The target is a plasmid stabilization protein from the Terrabacteria group.

Target sequence: MMRWTMDKGPQYKVIVSERARQMLAGHVRFLAQKSPDAARRTKNELMNAIRSLSTMPERFPFLNAEFIPLNKYHKIFVEKWCLILYQIKDQTVYVDYIVDCRQDYGWLIR

Starting minibinder sequence: DDDFELFGFDFYDGYGPSEDHLEDIIIIIIVIITNIIENAKDPEIKEQAKQLLEKLKRIVKQNGEFSFEEFLKIAKELKKLVDKFMASQ

A model of the two together, with the target as the first chain:
Amino acid sequence: MMRWTMDKGPQYKVIVSERARQMLAGHVRFLAQKSPDAARRTKNELMNAIRSLSTMPERFPFLNAEFIPLNKYHKIFVEKWCLILYQIKDQTVYVDYIVDCRQDYGWLIR
Amino acid sequence: DDDFELFGFDFYDGYGPSEDHLEDIIIIIIVIITNIIENAKDPEIKEQAKQLLEKLKRIVKQNGEFSFEEFLKIAKELKKLVDKFMASQ
Repeated sequence: MMRWTMDKGPQYKVIVSERARQMLAGHVRFLAQKSPDAARRTKNELMNAIRSLSTMPERFPFLNAEFIPLNKYHKIFVEKWCLILYQIKDQTVYVDYIVDCRQDYGWLIR
Repeated sequence: DDDFELFGFDFYDGYGPSEDHLEDIIIIIIVIITNIIENAKDPEIKEQAKQLLEKLKRIVKQNGEFSFEEFLKIAKELKKLVDKFMASQ
């Protein structure tokens, strides 16, 4: 029997992909080499943004980009340089990517 | 360090790294380019981002002829453009 939270409108289950989790951890570890305080702040702000998706996750706009299906990914812009990409399916939020535009994506050159 | 395990979140593990690792890389690059197009204040940087997106579109549309070498050149160009974008902010 499924239980719903009726007091504050629908609650969404939030699932973070292994890839997104590894991206988050990598971004924070890279930043910590320069500033442990900035790394902690960035981690907290990203985690708070992800946690907030349990309510009204449709409030953020869709990513409109070439080669990405319309209405697939919502995006959150965090800390000027970070984007969280997620999908909403059946009262569940799937966080698929956490992108930091400052990161050297050296694995692209391998 | 608590390893960034997200308490209260279930990990979405049914679709680990796909055999098409390239599709994930293309998504990341498109997201970064789109972010520069939307947020760059310098019109030269904005135009360079649009031109880079057009290069990416050409190699993605080459059916069965995807050149990893051309893709790597785009990735290197993107890194330089990101550096310019960050310096201009």

All structures and outcomes here come from computation, not from experiment.

How should a binder with Ile28Val and Lys79Leu rank against the starting design? Ile28, in helix 2, touches the target's Met23, Val99 and Tyr105, while Lys79, in helix 4, meets target Asp104.

Prediction: Level with it, so the start remains the working design. Val28 gives up Met23, and Leu79 moves to target Tyr105 and Ile109. A salt bridge disappears elsewhere, so gains and losses may cancel.

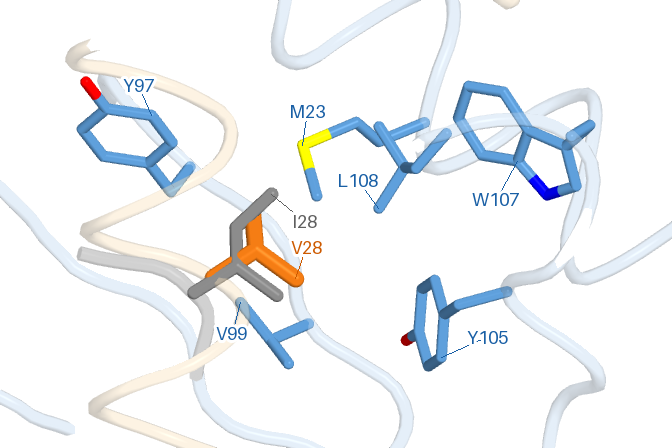
Ile28Val, with the old side chain gray, the new one orange, and target residues including Met23, Val99 and Tyr105 blue. In every panel, a dashed line is a polar contact in that particular model; some don't hold up in repeat predictions, and the text doesn't count them.

What is the impact of Tyr12Ala, Ile28Val and Ala75Asn? The binder's loop residue Tyr12 touches target Ile15 and Tyr94 and shares a backbone hydrogen bond with Val16. Ile28 sits as before, and Ala75, in helix 4, grazes target Leu108.

Prediction: Positive, most likely, and this becomes the working design. Ala12 keeps only Ile15, Val28 trades Met23 for target Tyr97, and Asn75 hydrogen-bonds to target Asp104. Binder Tyr15 now reaches target Ser17, Tyr94 and Asp96, perhaps using space Tyr12 vacates. No single replacement can take the credit.

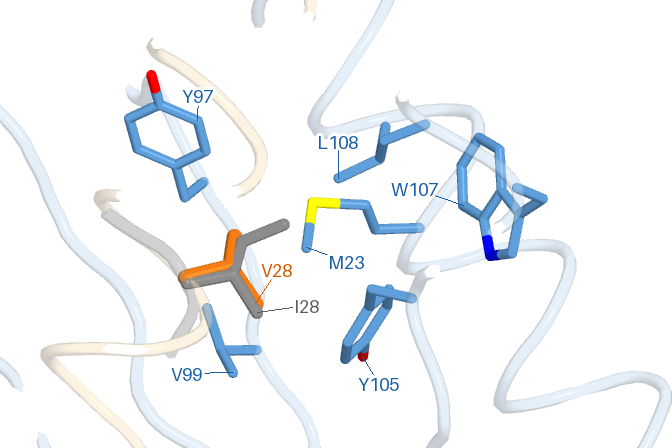
Ile28Val among target Met23, Tyr97, Val99 and Tyr105.

Would I regret ordering Asp3Trp with Phe11Tyr? Asp3, in helix 1, has no stable partner, and the loop's Phe11 lies against target Glu18 and Arg21.

Prediction: Not really; binding looks unchanged, and neither is kept. Trp3 reaches the target's Leu24, Ala25, Val28 and Lys43, and Tyr11 hydrogen-bonds to Arg21. These extra contacts bring no evident benefit.

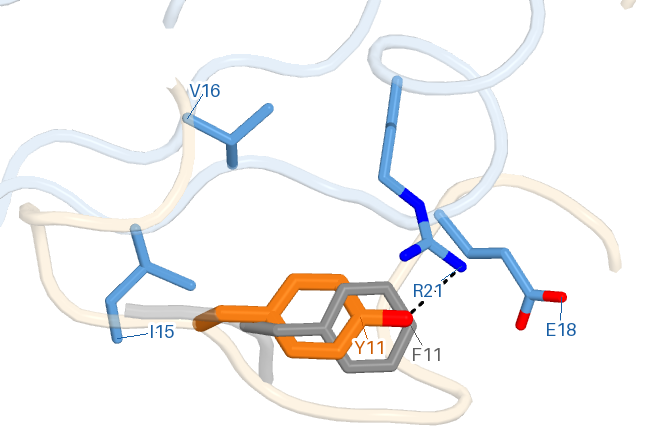
Phe11Tyr beside target Glu18 and Arg21.

Is binding preserved, improved or reduced after the loop replacements Phe7Val, Phe9Arg and Tyr15Phe? Phe7 touches target Leu24, Lys43 and Met47, and Phe9 touches target Val16, Ile50 and Arg51. Tyr15 meets target Ser17 and Tyr94 and hydrogen-bonds to Asp96.

Prediction: Preserved, and the working design stands. The binder shifts, leaving all three positions with little or no contact. The contacts don't explain why this costs so little.

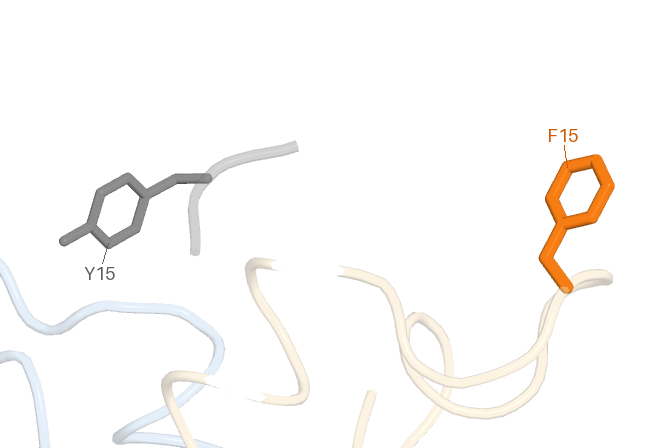
Tyr15Phe, with the old binder overlaid on the new pose and no target residue near enough to draw.

Where should Phe85Tyr rank against the working design? Phe85, in helix 4, rests against target Trp81.

Prediction: Level, so Phe85 stays. Tyrosine meets the same tryptophan, and its added hydroxyl appears to offer nothing useful.

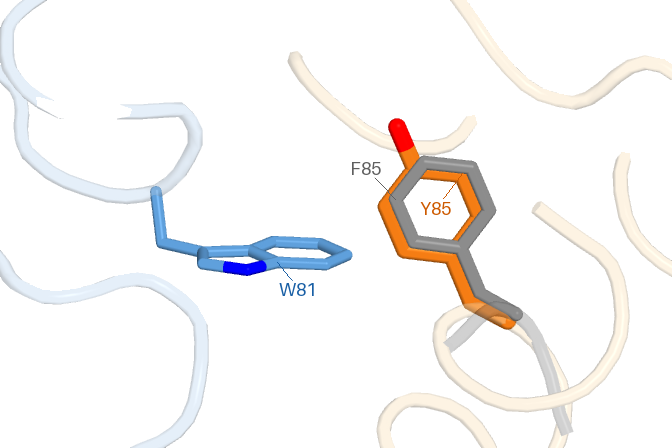
Phe85Tyr next to target Trp81.

How do Asp2Met, Asp3Glu and Ile32Lys affect binding? In helix 1, Asp2 forms a salt bridge with target Arg21 and Asp3 is unpartnered. Ile32, in helix 2, touches target Val99, Cys101 and Tyr105.

Prediction: Negligibly, most likely, and none is kept. Met2 loses the bridge and Glu3 stays free. Lys32 retains Cys101 and hydrogen-bonds to the backbone of target Gln103, which may offset the lost hydrophobic contact.

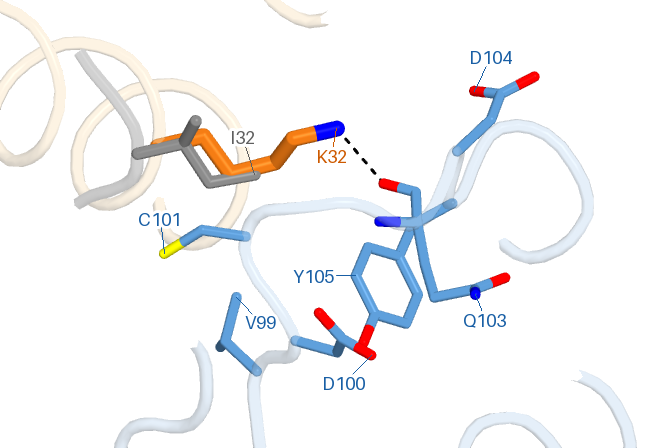
Ile32Lys near target Val99, Cys101, Gln103 and Tyr105.

Would I regret ordering Pro17Val, Asp24Phe and Ile27Asn together? Pro17 in the loop and Asp24 and Ile27 in helix 2 all touch target Tyr97. Asp24 also hydrogen-bonds to it and forms a salt bridge with target Arg19.

Prediction: Probably; modelled binding gets worse, and the set is dropped. The binder shifts, with Val17 at target Leu108, Phe24 among target Ile68, Tyr73, Leu85 and Tyr97, and Asn27 at target Phe67 and Ile68. Plausible costs are the loss of aspartate's polar bonds and a polar amide placed against oily side chains.

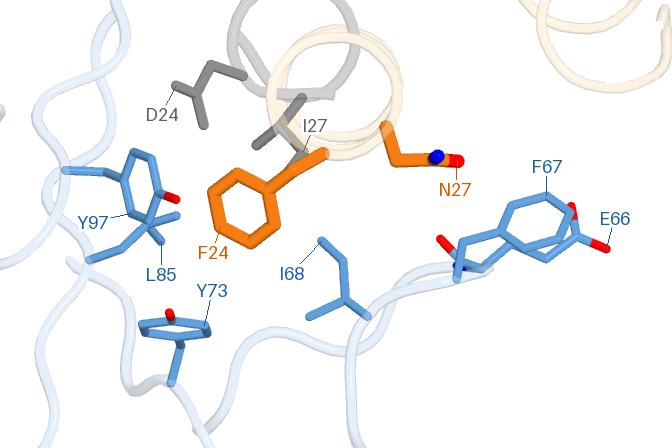
Asp24Phe and Ile27Asn near target Phe67, Ile68 and Tyr97, with the old binder overlaid on the new pose.

Do Phe4Leu, Val28Ile and Phe71Trp preserve, improve or reduce binding? Phe4, in helix 1, touches target Val16 and Arg21; Val28 touches target Tyr97, Val99 and Tyr105; and Phe71, in helix 4, meets target Ile109.

Prediction: Binding is preserved, and the working design is unchanged. Leu4 touches target Arg21 and Leu24, Ile28 regains target Met23, and Trp71 keeps Ile109. Position 28 seems to accept either of these beta-branched side chains.

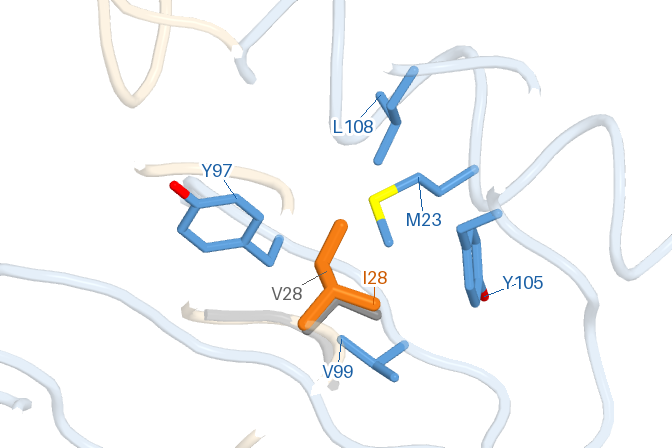
Val28Ile among target Met23, Tyr97, Val99 and Tyr105.

How should Asp10Gly rank against the working design? This loop aspartate forms a salt bridge with target Lys13.

Prediction: Level, and it is not adopted. Glycine has no lasting contact, and neighboring Phe9 lets go of target Val16, Ile50 and Arg51. This stretch of loop apparently contributes little.

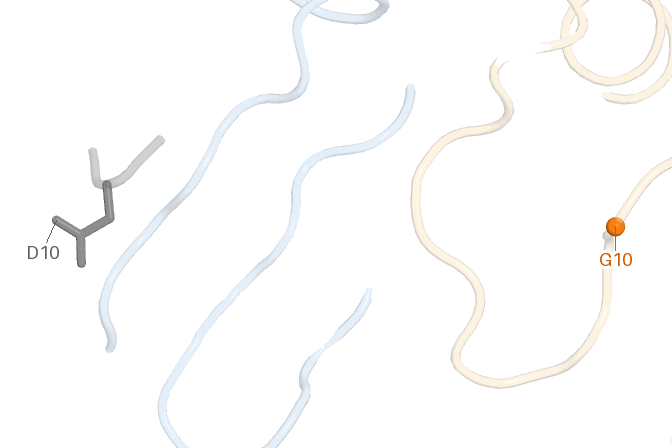
Asp10Gly, with the old binder overlaid on the new pose and no target residue within drawing range.

How would you describe the impact of Phe85Met? The binder's helix 4 ring currently lies against target Trp81.

Prediction: Positive, most likely, and Met85 joins the working design. It touches the same Trp81, while binder Asn75 gains target Ile109 and some contacts elsewhere lapse. Flexible methionine may fit the tryptophan better than the rigid ring of phenylalanine or tyrosine.

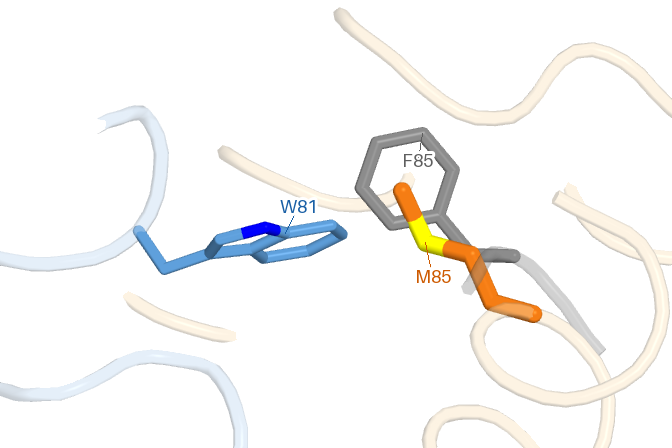
Phe85Met next to target Trp81.

Is Met86Ile something I'd regret ordering? Met86, next along helix 4, touches target Trp81 and Arg102.

Prediction: Not really; expected binding is unchanged, and Met86 stays. Isoleucine keeps both partners, suggesting that either hydrophobic shape will do.

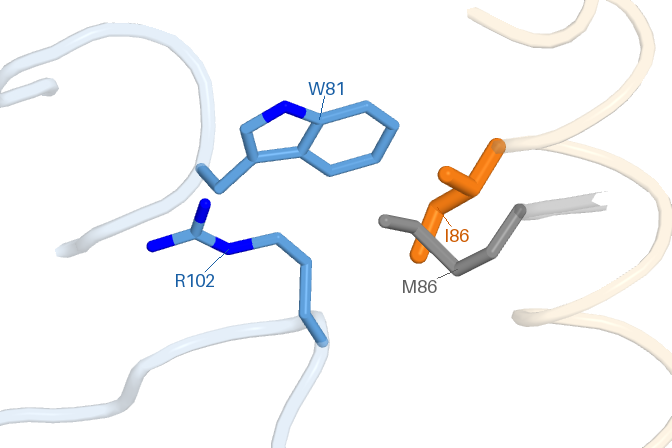
Met86Ile beside target Trp81 and Arg102.

Is binding preserved, improved or reduced following Phe4Pro and Tyr15Leu? Phe4, in helix 1, now touches target Arg21, and the loop's Tyr15 engages target Ser17, Tyr94 and Asp96.

Prediction: Preserved, with neither carried forward. Pro4 loses contact, and Leu15 only brushes target Ile15. A new hydrogen bond from binder His21 to the backbone of target Arg110 may compensate.

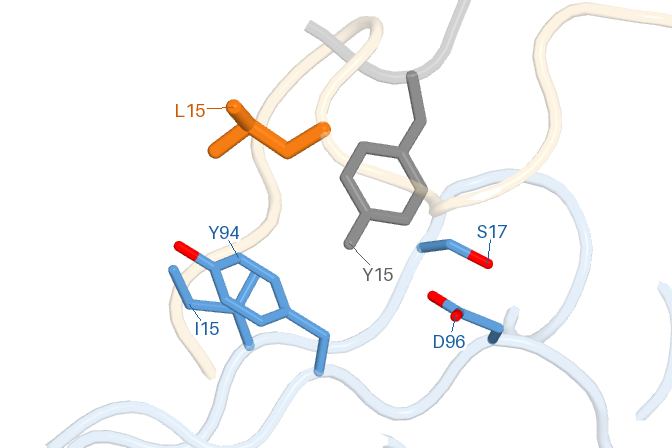
Tyr15Leu near target Ile15, Ser17, Tyr94 and Asp96.

Where should a variant with Phe11Leu, Tyr15Leu and Val28Leu rank? In the loop, Phe11 touches target Arg21 and Tyr15 has the partners just described. Val28, in helix 2, sits against target Val99, Tyr105 and Leu108.

Prediction: Far below the working design, so it is discarded. The binder shifts, both loop leucines lose contact, and Leu28 touches only target Met23 and Val99. Since Tyr15Leu is tolerated in the previous trial, suspicion falls on leucine's different branching at 28, or on removing both loop rings together.

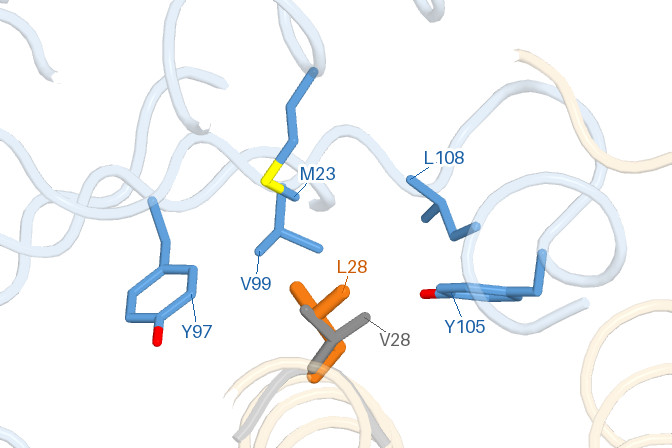
Val28Leu among target Met23, Val99, Tyr105 and Leu108.

What is the impact of Leu6Phe, Glu23Lys and Asp24Glu? Leu6, in helix 1, touches target Met47. In helix 2, Glu23 forms a salt bridge with target Lys72, while Asp24 bonds to target Arg19 and Tyr97.

Prediction: Negative, most likely, and none is kept. In a shifted pose, Phe6 meets target Phe67, Lys23 has no partner, and Glu24 keeps Arg19 but loses Tyr97. Reversing the charge facing Lys72 and lengthening the acid at 24 could each contribute.

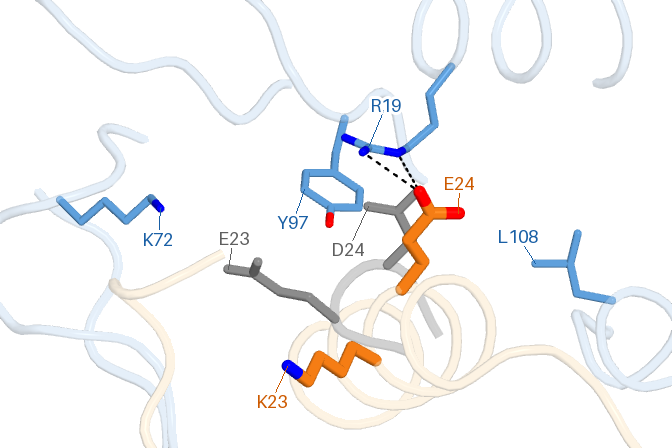
Asp24Glu and Glu23Lys near target Arg19, Lys72 and Tyr97.

Would I regret ordering Phe4Tyr with Leu6Gln? These helix 1 positions touch target Arg21 and Met47, respectively.

Prediction: Not really; computed binding is about the same, and the working design stands. Tyr4 takes over Met47, while Gln6 skims target Arg51. This end of the binder seems able to rearrange cheaply.

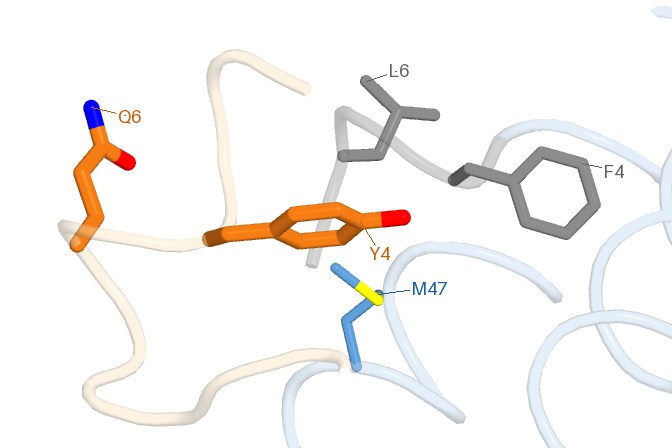
Phe4Tyr and Leu6Gln near target Met47, with the old binder overlaid on the new pose.

Do Leu6Asn, Asp10Asn and Phe11Glu preserve, improve or reduce binding? The original residues, in helix 1 and the following loop, meet target Met47, Lys13 and Arg21, respectively.

Prediction: Binding is preserved, and nothing is adopted. None of the new side chains holds a contact, further suggesting that these interactions are dispensable.

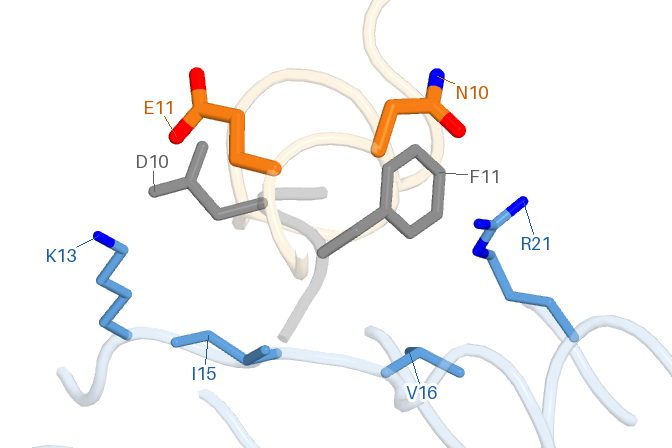
Phe11Glu and Asp10Asn near target Lys13 and Arg21.

How should Ile30Val with Asn35Phe rank against the working design? Both sit in helix 2, where Ile30 touches target Glu66 and Ile68, and Asn35 touches target Cys101.

Prediction: Above it, and both are carried forward. Val30 adds target Phe67, and Phe35 adds target Phe77 and Trp81, although binder Lys57 loses its salt bridge to Glu66. A ring filling that aromatic patch is an appealing explanation, but neither replacement is tested alone.

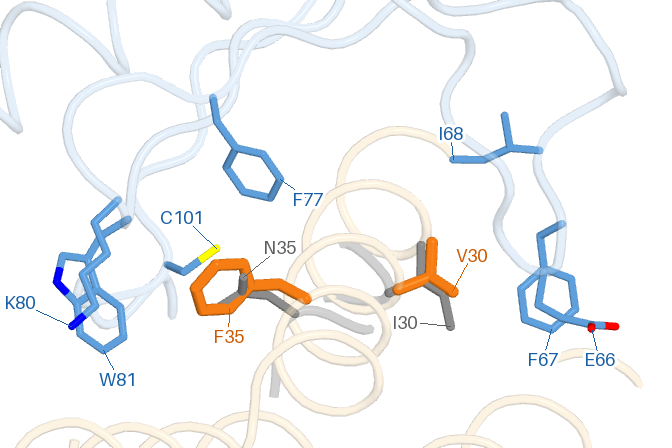
Asn35Phe and Ile30Val with target Phe67, Ile68, Phe77, Trp81 and Cys101.

How would you describe the impact of Gln89Trp? The binder's terminal glutamine makes a hydrogen bond through its backbone to target Lys80.

Prediction: Negative, most likely, so Gln89 stays. Trp89 lies against target Lys80 and Trp81, but the hydrogen bond is gone, and binder His21 loses its hold on target Leu108. Accommodating the bulky ring may disturb the fit elsewhere.

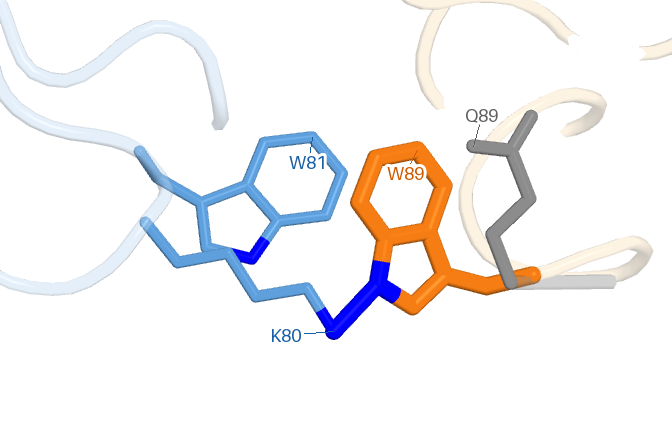
Gln89Trp beside target Lys80 and Trp81.

The best design overall carries Tyr12Ala, Ile28Val, Ile30Val, Asn35Phe, Ala75Asn and Phe85Met. It is predicted to bind far better than the start, with a confidently modelled interface.

Final sequence: DDDFELFGFDFADGYGPSEDHLEDIIIVIVVIITFIIENAKDPEIKEQAKQLLEKLKRIVKQNGEFSFEEFLKINKELKKLVDKMMASQ

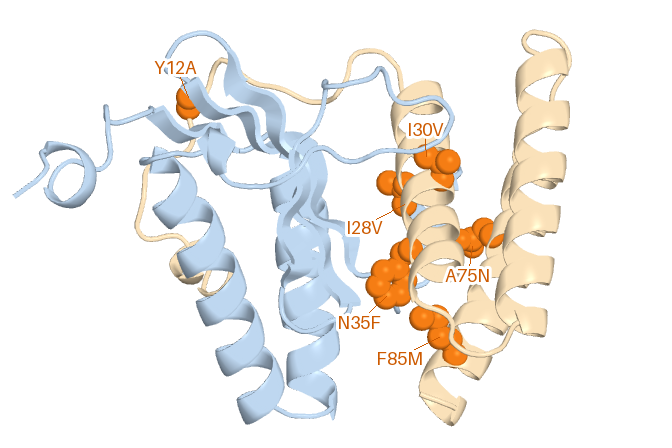
The final complex, with the target pale blue, the binder pale orange and side chains that differ from the start as orange spheres.

The predictions favor a binder that rests on helices 2 and 4. Along helix 2, that means compact hydrophobic side chains: valine or isoleucine at 28 against target Val99 and Tyr105, and Ile27 against target Tyr97. Val30 by target Phe67 is favored together with Phe35 by target Phe77 and Trp81. The same helix keeps two acids, Glu23 for target Lys72 and Asp24 for target Arg19 and Tyr97.

On helix 4, the clearest preference is flexible methionine at 85 against target Trp81, the only gain traced to a single replacement, with a hydrophobic neighbor at 86. Asn75 supplies a hydrogen bond to target Asp104, though its benefit is seen only alongside Ala12 and Val28. Helix 1 and the following loop tolerate many changes, and extra contacts there need not help.

The predictions argue against tryptophan at binder position 89. On the less certain evidence of combined replacements, they also discourage altering the acids at 23 and 24, making 27 polar, or putting leucine at 28 while removing the rings at 11 and 15.